A binder for this site on the pyrimidine/purine nucleoside phosphorylase of Leptonema illini has to satisfy the backbone hydrogen bonds of an exposed strand edge while covering a sheet face where hydrophobic side chains mix with histidines and charged groups.

Target sequence: MEHFDNVRLVPKANIYDGGKCVSHTFYSEDWKKKTAGVMFPATHHFNTEEPERMDVIEGQCRVRLAGETDWKEYQKGEFFDVPGHSSFDIEIIETMHYICHFG

Starting minibinder, 91 residues: GKQFYFSFFDDDDNEVVIHIASDEDNPTIFAVFVFVFKPDGTVSLYHGIATKEELREGSAFDFSFSGDLDFDADFDDFLEIFDKLFDDDDE

Predicted starting complex, target first:
């Protein structure tokens, strides 16, 4: 389990793809936007507006960024960056617990 | 997937809200979110994943008990609702 103290929490959950991705948005003390989330085994496609960093806390995935043909695998303790105004495909191999940082 | 919310006030007047989400294809793995709203207006967020067994045994919540939270008094109420929503033995 991860924890964050003194956050500004958005109470409504973000639920995508029939509940295969569930997250909550919060803002840290420095007003930076984050989501705390879980992705269950499935393949997802996400579009980005701001740049995003995905910290993998538990689980395993593989990611293919827009314009790339190869997938890269990521697991506990690793991260990947996605450019703003772009997209990525993500396949969840083991249920993934993550933090997403925006901006 | 199914969504489950449970809330209570602990002995220090913190409001504790638990959000649990299931994977419909593997109902033994759950997303877990715990919100702690303190009387001074500050909020803490805990999140992760847990197995069904960890939730039923209460070990999924050991991180929240390292501080001032007292979940034991409400745990039976939590389990009663959780079992109604996620217990596959009842078909």
């Amino acid at each position: 389990m991860e924890h964050f103290d003194n956050v500004r929490l958005v109470p409504k959950a973000n639920i995508y793809d029939g509940g295969k991705c569930v997250s909550h948005t919060f803002y840290s003390e420095d007003w930076k936007k984050k989501t705390a989330g879980v992705m269950f085994p499935a393949t997802h496609h996400f579009n980005t507006e701001e740049p995003e960093r995905m910290d993998v806390i538990e689980g395993q995935c593989r990611v293919r960024l827009a314009g790339e043909t190869d997938w890269k695998e990521y697991q506990k303790g690793e991260f990947f960056d996605v450019p703003g105004h772009s997209s990525f495909d993500i396949e969840i191999i083991e249920t993934m617990h993550y933090i997403c940082h925006f901006g | 997937g199914k969504q489950f919310y449970f809330s209570f006030f602990d002995d220090d007047d913190n409001e504790v809200v638990i959000h649990i989400a299931s994977d419909e294809d593997n109902p033994t793995i759950f997303a877990v979110f715990v919100f702690v709203f303190k009387p001074d207006g500050t909020v803490s967020l805990y999140h992760g994943i847990a197995t069904k067994e960890e939730l039923r045994e209460g070990s999924a919540f050991d991180f929240s008990f390292s501080g001032d939270l007292d979940f034991d008094a409400d745990f039976d109420d939590f389990l009663e609702i959780f079992d109604k929503l996620f217990d596959d033995d009842d078909e």

All structures and outcomes here came from computation, and no affinity was measured. In the starting model, the binder's fourth strand paired with the target's N-terminal strand, and its second and third strands lay across the neighbouring face. Each trial made swaps in the incumbent, the best binder up to that point.

Trial 1 was Y46H+I49H, on the fourth strand, where Y46 had touched target H3 and I49 had rested on target V38 and E58. With these swaps in place, the binder appeared to match the incumbent in predicted affinity, and neither was kept. H46 added target M1. H49 left V38 and hydrogen-bonded to target H97, while binder H47 lost its bonds to that residue, so one polar contact may simply have replaced another.

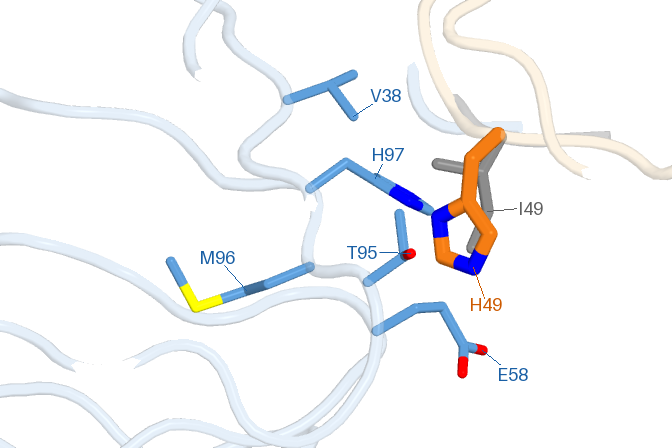
I49H beside target V38, E58, T95 and H97, with the old side chain gray, the new one orange and the target's residues blue. Throughout, dashed lines are the polar contacts of just the one model drawn; the text goes by what most predictions agree on, which may be fewer bonds.

Trial 2 was I29F+V43A+S44N+I49L. Binder I29 had touched target T95, V43 had covered target V7 and L9, S44 had bonded to target D5, and I49 had met target V38 and E58. The prediction left the binder about as potent as the incumbent, which stayed. A43 shed its side-chain packing, N44 bonded to the backbone of target N6, and F29 and L49 still met T95 and V38, respectively. The backbone pairing at position 43 survived, which may explain the tolerance.

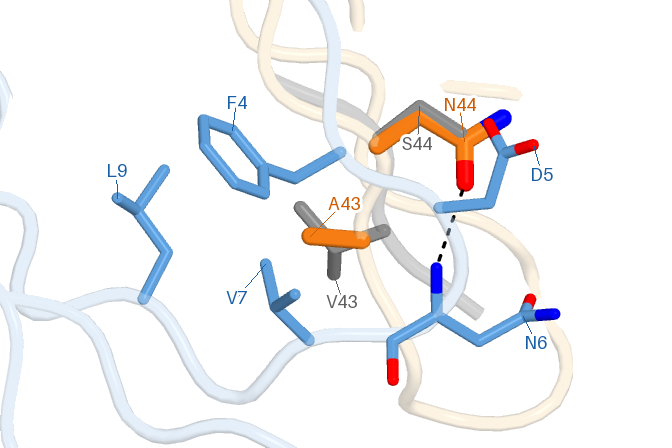
V43A+S44N along target D5, N6, V7 and L9.

Trial 3 was F35W+L45V+G48R+F63Y. Binder F35 had lain against target L9 and H24, L45 against target F26, and F63 against target M1, while G48 only grazed the surface. With this set, predicted affinity decreased sharply. W35 reached target P11, but V45 lost F26, Y63 lost M1, and R48 gained nothing firm. Valine was plausibly too short to fill leucine's place, though the other swaps may share the blame.

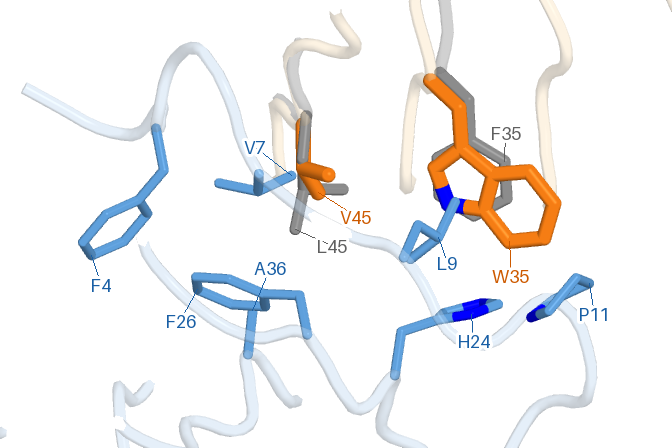
L45V+F35W near target L9, P11, H24 and F26.

Trial 4 was F35I+K84E. On the third strand F35 had touched target L9 and H24, whereas K84, in the second helix, had no lasting target contact. Through these swaps, modelled affinity rose, and the variant became the incumbent. I35 kept L9 and gave up H24, while binder H47 gained target E2 and F4 and binder V34 gained target M1. A smaller hydrophobe may have let the sheets settle together, but an indirect effect of E84, still off the interface, could not be excluded.

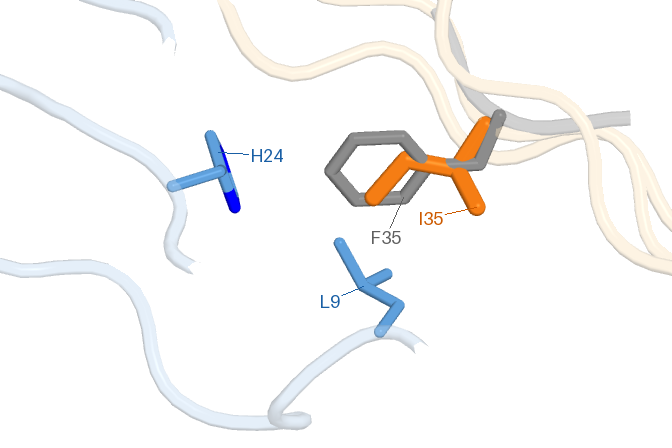
F35I beside target L9 and H24.

Trial 5 was D23N+F33L+S44D+L45V. Binder D23 had formed a salt bridge with target K20 and touched target F40, and F33 had covered target V22, H24 and G37. Binder S44 and L45 had met target D5 and F26, respectively. With these swaps in place, the binder was predicted to fall far short of the incumbent. No reliable pose emerged, so no new contacts could be read. A lost charge, smaller central hydrophobes and an acid beside D5 were all possible causes.

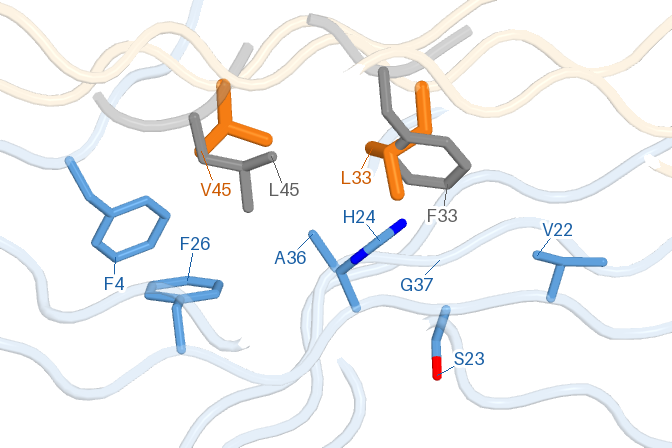
L45V+F33L with target V22, H24, F26 and G37.

Trial 6 was Q3F+V32L+L45F+G48N. Binder Q3, V32 and L45 had touched target I15, M1 and F26, respectively, and G48 had made only glancing contact. The set rendered the binder much less potent in the prediction. F3 kept I15, and N48 met M1 as L32 left it. F45 spread over target F4, L9, H24, F26 and A36, while binder H47 lost its packing on target E2 and F4. The ring may have crowded the paired strands despite touching more of the target.

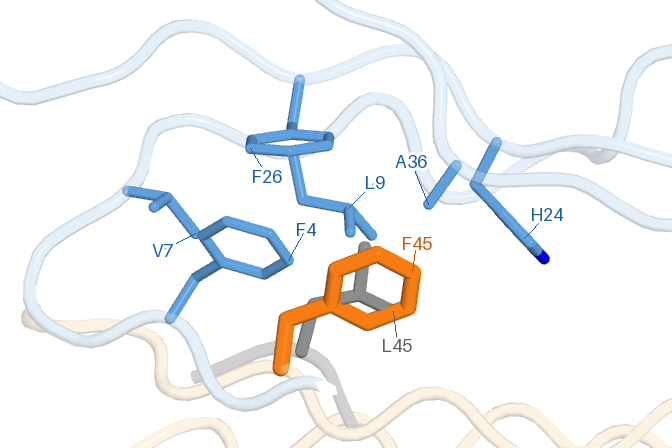
L45F among target F4, L9, H24, F26 and A36.

Trial 7 was D23V+Y46R, replacing the loop aspartate that paired with target K20 and the tyrosine against target H3. With this pair, computed affinity decreased. V23 still touched target K20 and F40, and R46 touched target M1 and H3. However, the salt bridges from binder positions 23 and 25 were gone, as was the bond from binder S44 to target D5. Hydrophobic contact was probably a poor substitute for pairing the lysine's charge.

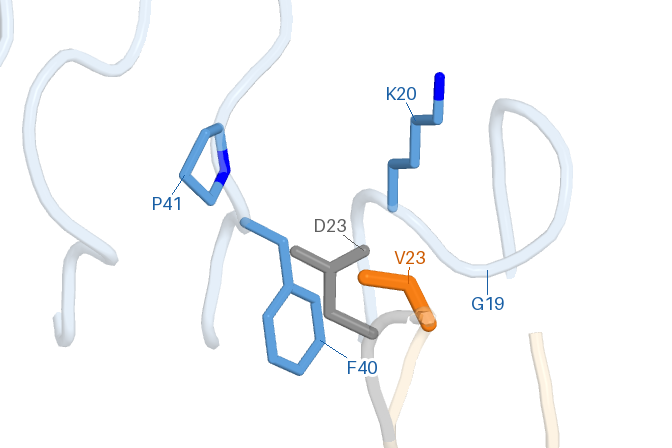
D23V beside target G19, K20, F40 and P41.

Trial 8 was I29A+A60T. On the third strand I29 had leaned on target T95, while loop residue A60 had just brushed target M1. Modified in this way, the binder fell in predicted affinity. A29 scarcely reached T95, T60 took up M1 as binder F63 let go, and binder I49 lost target E58. Lost bulk at position 29 was a likely cause, although it was not tested alone.

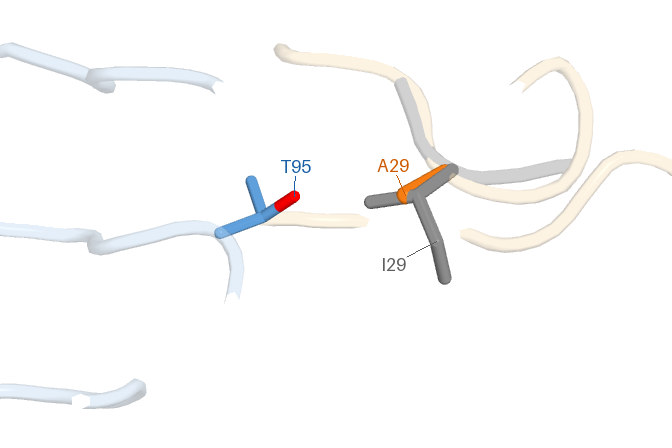
I29A opposite target T95.

Trial 9 was N26Q+H47S+F63D+S64I. Binder H47 had hydrogen-bonded to target H97 and packed against it and target E2, F4, A36 and I99. In the binder's loops, F63 had touched target M1, while N26 and S64 had no stable partner. With these swaps in place, the binder was predicted to outbind the incumbent, and all four were carried forward. S47 kept the backbone bond to E2 and the bond to H97 with much less bulk. Q26 reached target P41, I64 took over M1 from position 63, and binder L45 gained target H24. Either an easier fit at position 47 or the new loop contacts could have supplied the gain.

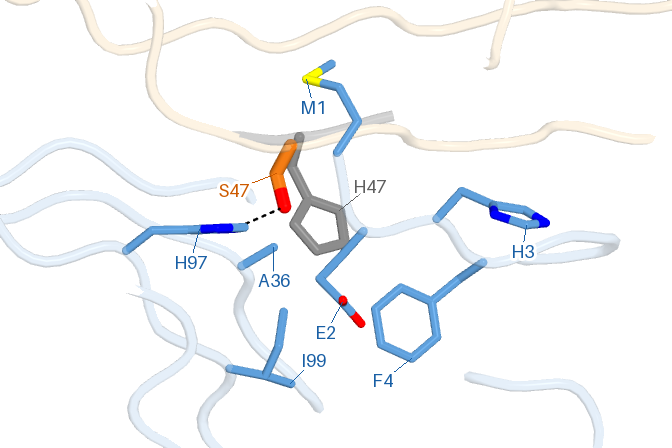
H47S among target E2, F4, A36, H97 and I99.

Trial 10 was I29Y+S47F. Binder I29 had touched target T95, and S47 had bonded to target E2 and H97. The pair rendered the binder less potent than the new incumbent in the model. Y29 kept T95, and F47 recovered the packing that histidine once made, but binder Q26 lost target P41, L45 lost target H24, and D25 lost its bridge to target K20. A large ring at position 47 may have propped the surfaces apart.

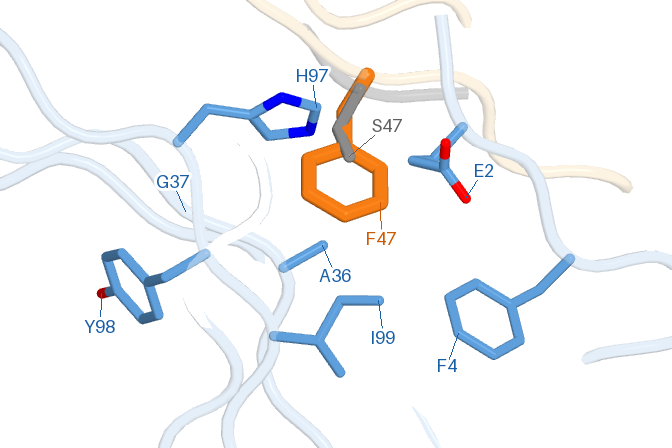
S47F against target F4, A36, H97 and I99.

Trial 11 was A21I+I35L+V43I+S47D, at binder positions that had touched target V22, L9, V7 and H97, respectively. After these swaps, expected affinity decreased greatly. L35 added target H24, I43 added L9, and D47 still bonded to H97, but binder H19 lost its bond to H24 and binder Q3 left target I15. Burying a carboxylate beside target A36 may have been costly, as may the added bulk at positions 21 and 43.

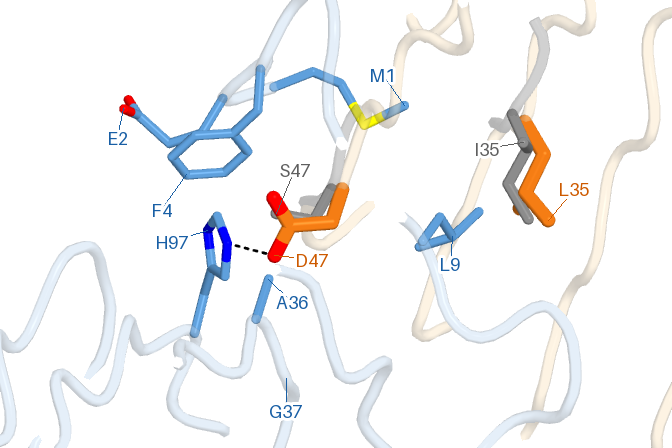
S47D+I35L near target E2, L9, A36 and H97.

Trial 12 was D23W+S47F. Binder D23 had engaged target K20 and F40, and S47 had bonded to target E2 and H97. Through this change, predicted affinity fell. W23 lay on target G19, K20 and F40, and F47 again reached target F4, A36 and I99. The salt bridges to K20 vanished and binder L45 lost target H24. The resemblance to trial 10 pointed toward phenylalanine at position 47, though the missing acid may also have mattered.

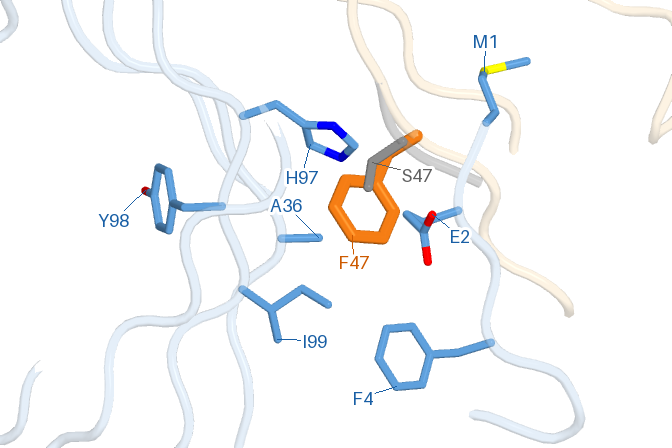
S47F with target E2, F4, A36, H97 and I99.

Trial 13 was T42N+S47L+A60G+D77S. Binder S47 had bonded to target E2 and H97, T42 and A60 had skimmed target N6 and M1, and helical D77 had no steady partner. With these swaps in place, the modelled binder appeared to underperform the incumbent. N42 gained a hydrogen bond to N6. L47 packed against target A36, G37, V38 and H97, but lost both the bond to H97 and the backbone pairing with E2. That end of the paired strands had probably loosened.

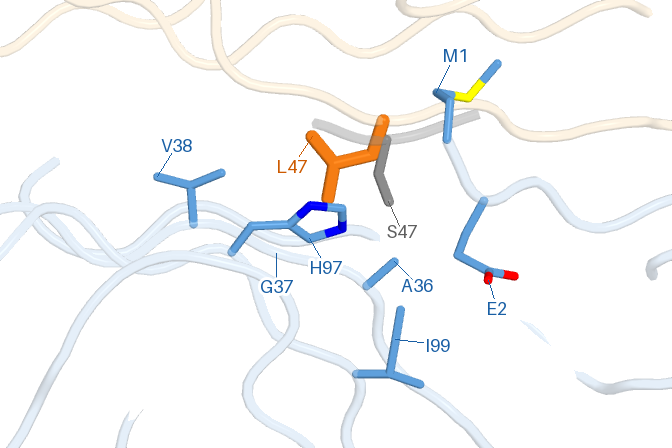
S47L beside target E2, A36, G37, V38 and H97.

Trial 14 was D25N+A31D+F33W+Y46F. Binder D25 had paired with target K20, A31 had touched target V38, F33 had covered target V22, H24 and G37, and Y46 had met target H3. The set was predicted to render the binder far less potent, and the complex could not be placed with confidence. With no contacts to inspect, a charge facing V38 and an oversized ring at position 33 remained only suspects.

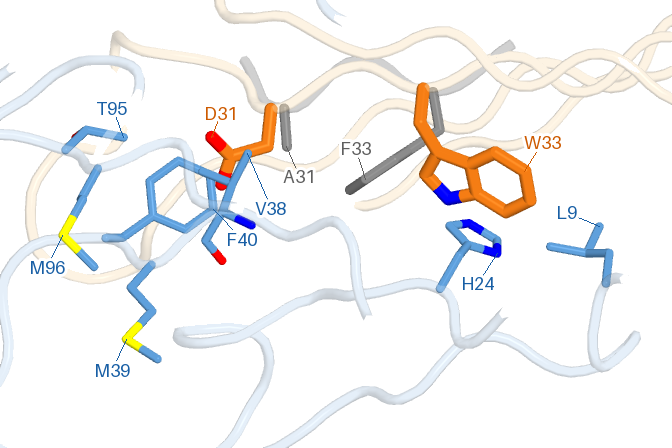
F33W+A31D, laid onto the earlier design's pose, near target H24, V38 and F40.

Trial 15 was D25N+A60V, both in loops, where D25 had bridged to target K20 and A60 had grazed target M1. With this pair, computed affinity stayed about level, and the incumbent remained. N25 hardly reached K20, V60 packed against M1, and binder I49 lost target T95, M96 and H97. The bridge from position 25 seemed dispensable while binder D23 was present, unless V60 offset its loss.

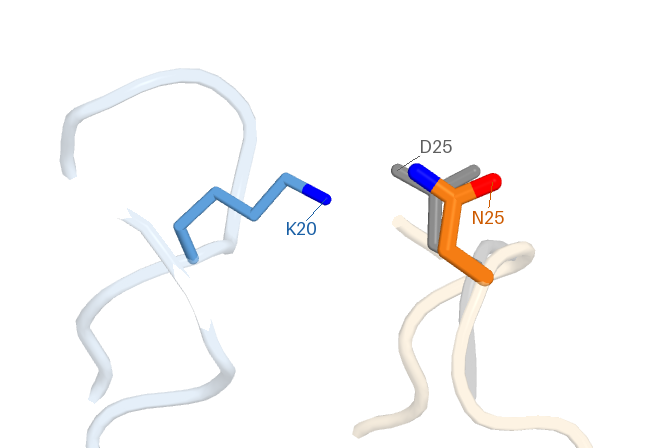
D25N beside target K20.

Trial 16 was D23E+I35A. Binder D23 had engaged target K20 and F40, and I35 had touched target L9. Through these swaps, predicted affinity held roughly steady, and neither was adopted. E23 preserved the salt bridge and the packing, suggesting that charge mattered more than length. A35 largely withdrew from L9, but binder V43 and L45 picked it up, which probably compensated.

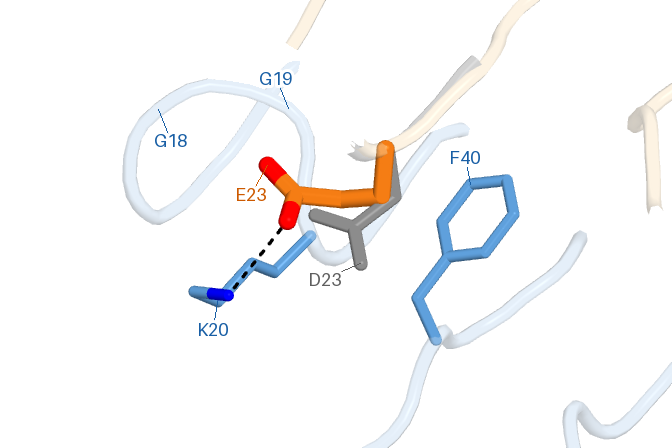
D23E near target G18, G19, K20 and F40.

The best design overall came from trial 9. It carried N26Q+F35I+H47S+F63D+S64I+K84E and was predicted to bind far better than the start, with a confidently modelled interface.

Final sequence: GKQFYFSFFDDDDNEVVIHIASDEDQPTIFAVFVIVFKPDGTVSLYSGIATKEELREGSAFDDIFSGDLDFDADFDDFLEIFDELFDDDDE

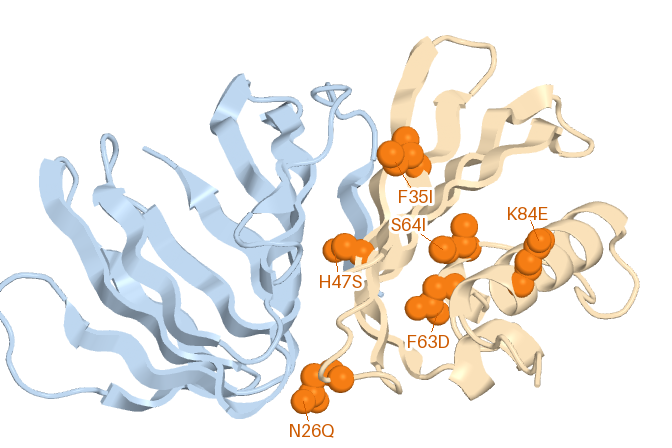
The whole final complex, with the target pale blue, the binder pale orange and the side chains that differ from the start as orange spheres.

The predictions favored a binder whose fourth strand paired through positions 43, 45 and 47 with the backbone of target V7, N6, F4 and E2. Side-chain preferences were inferred from combined swaps. Leucine suited binder position 45, against target H24 and F26, and every design with valine or phenylalanine there fared far worse. Position 47 did best with a small, neutral serine bonded to target H97, while phenylalanine, leucine and aspartate all accompanied losses.

Across the sheet, the favored binder kept F33 over target V22, H24 and G37, alanines at 21 and 31, and a sizeable hydrophobe at 29. Isoleucine or alanine served at 35, and positions 43, 46 and 49 tolerated some variation. At the rim, the models preferred an acid at binder position 23 for target K20, with loop contacts to target P41 and M1 as possible extras. They argued against removing that acid, putting charge into the packed centre, or enlarging central side chains merely to touch more of the target.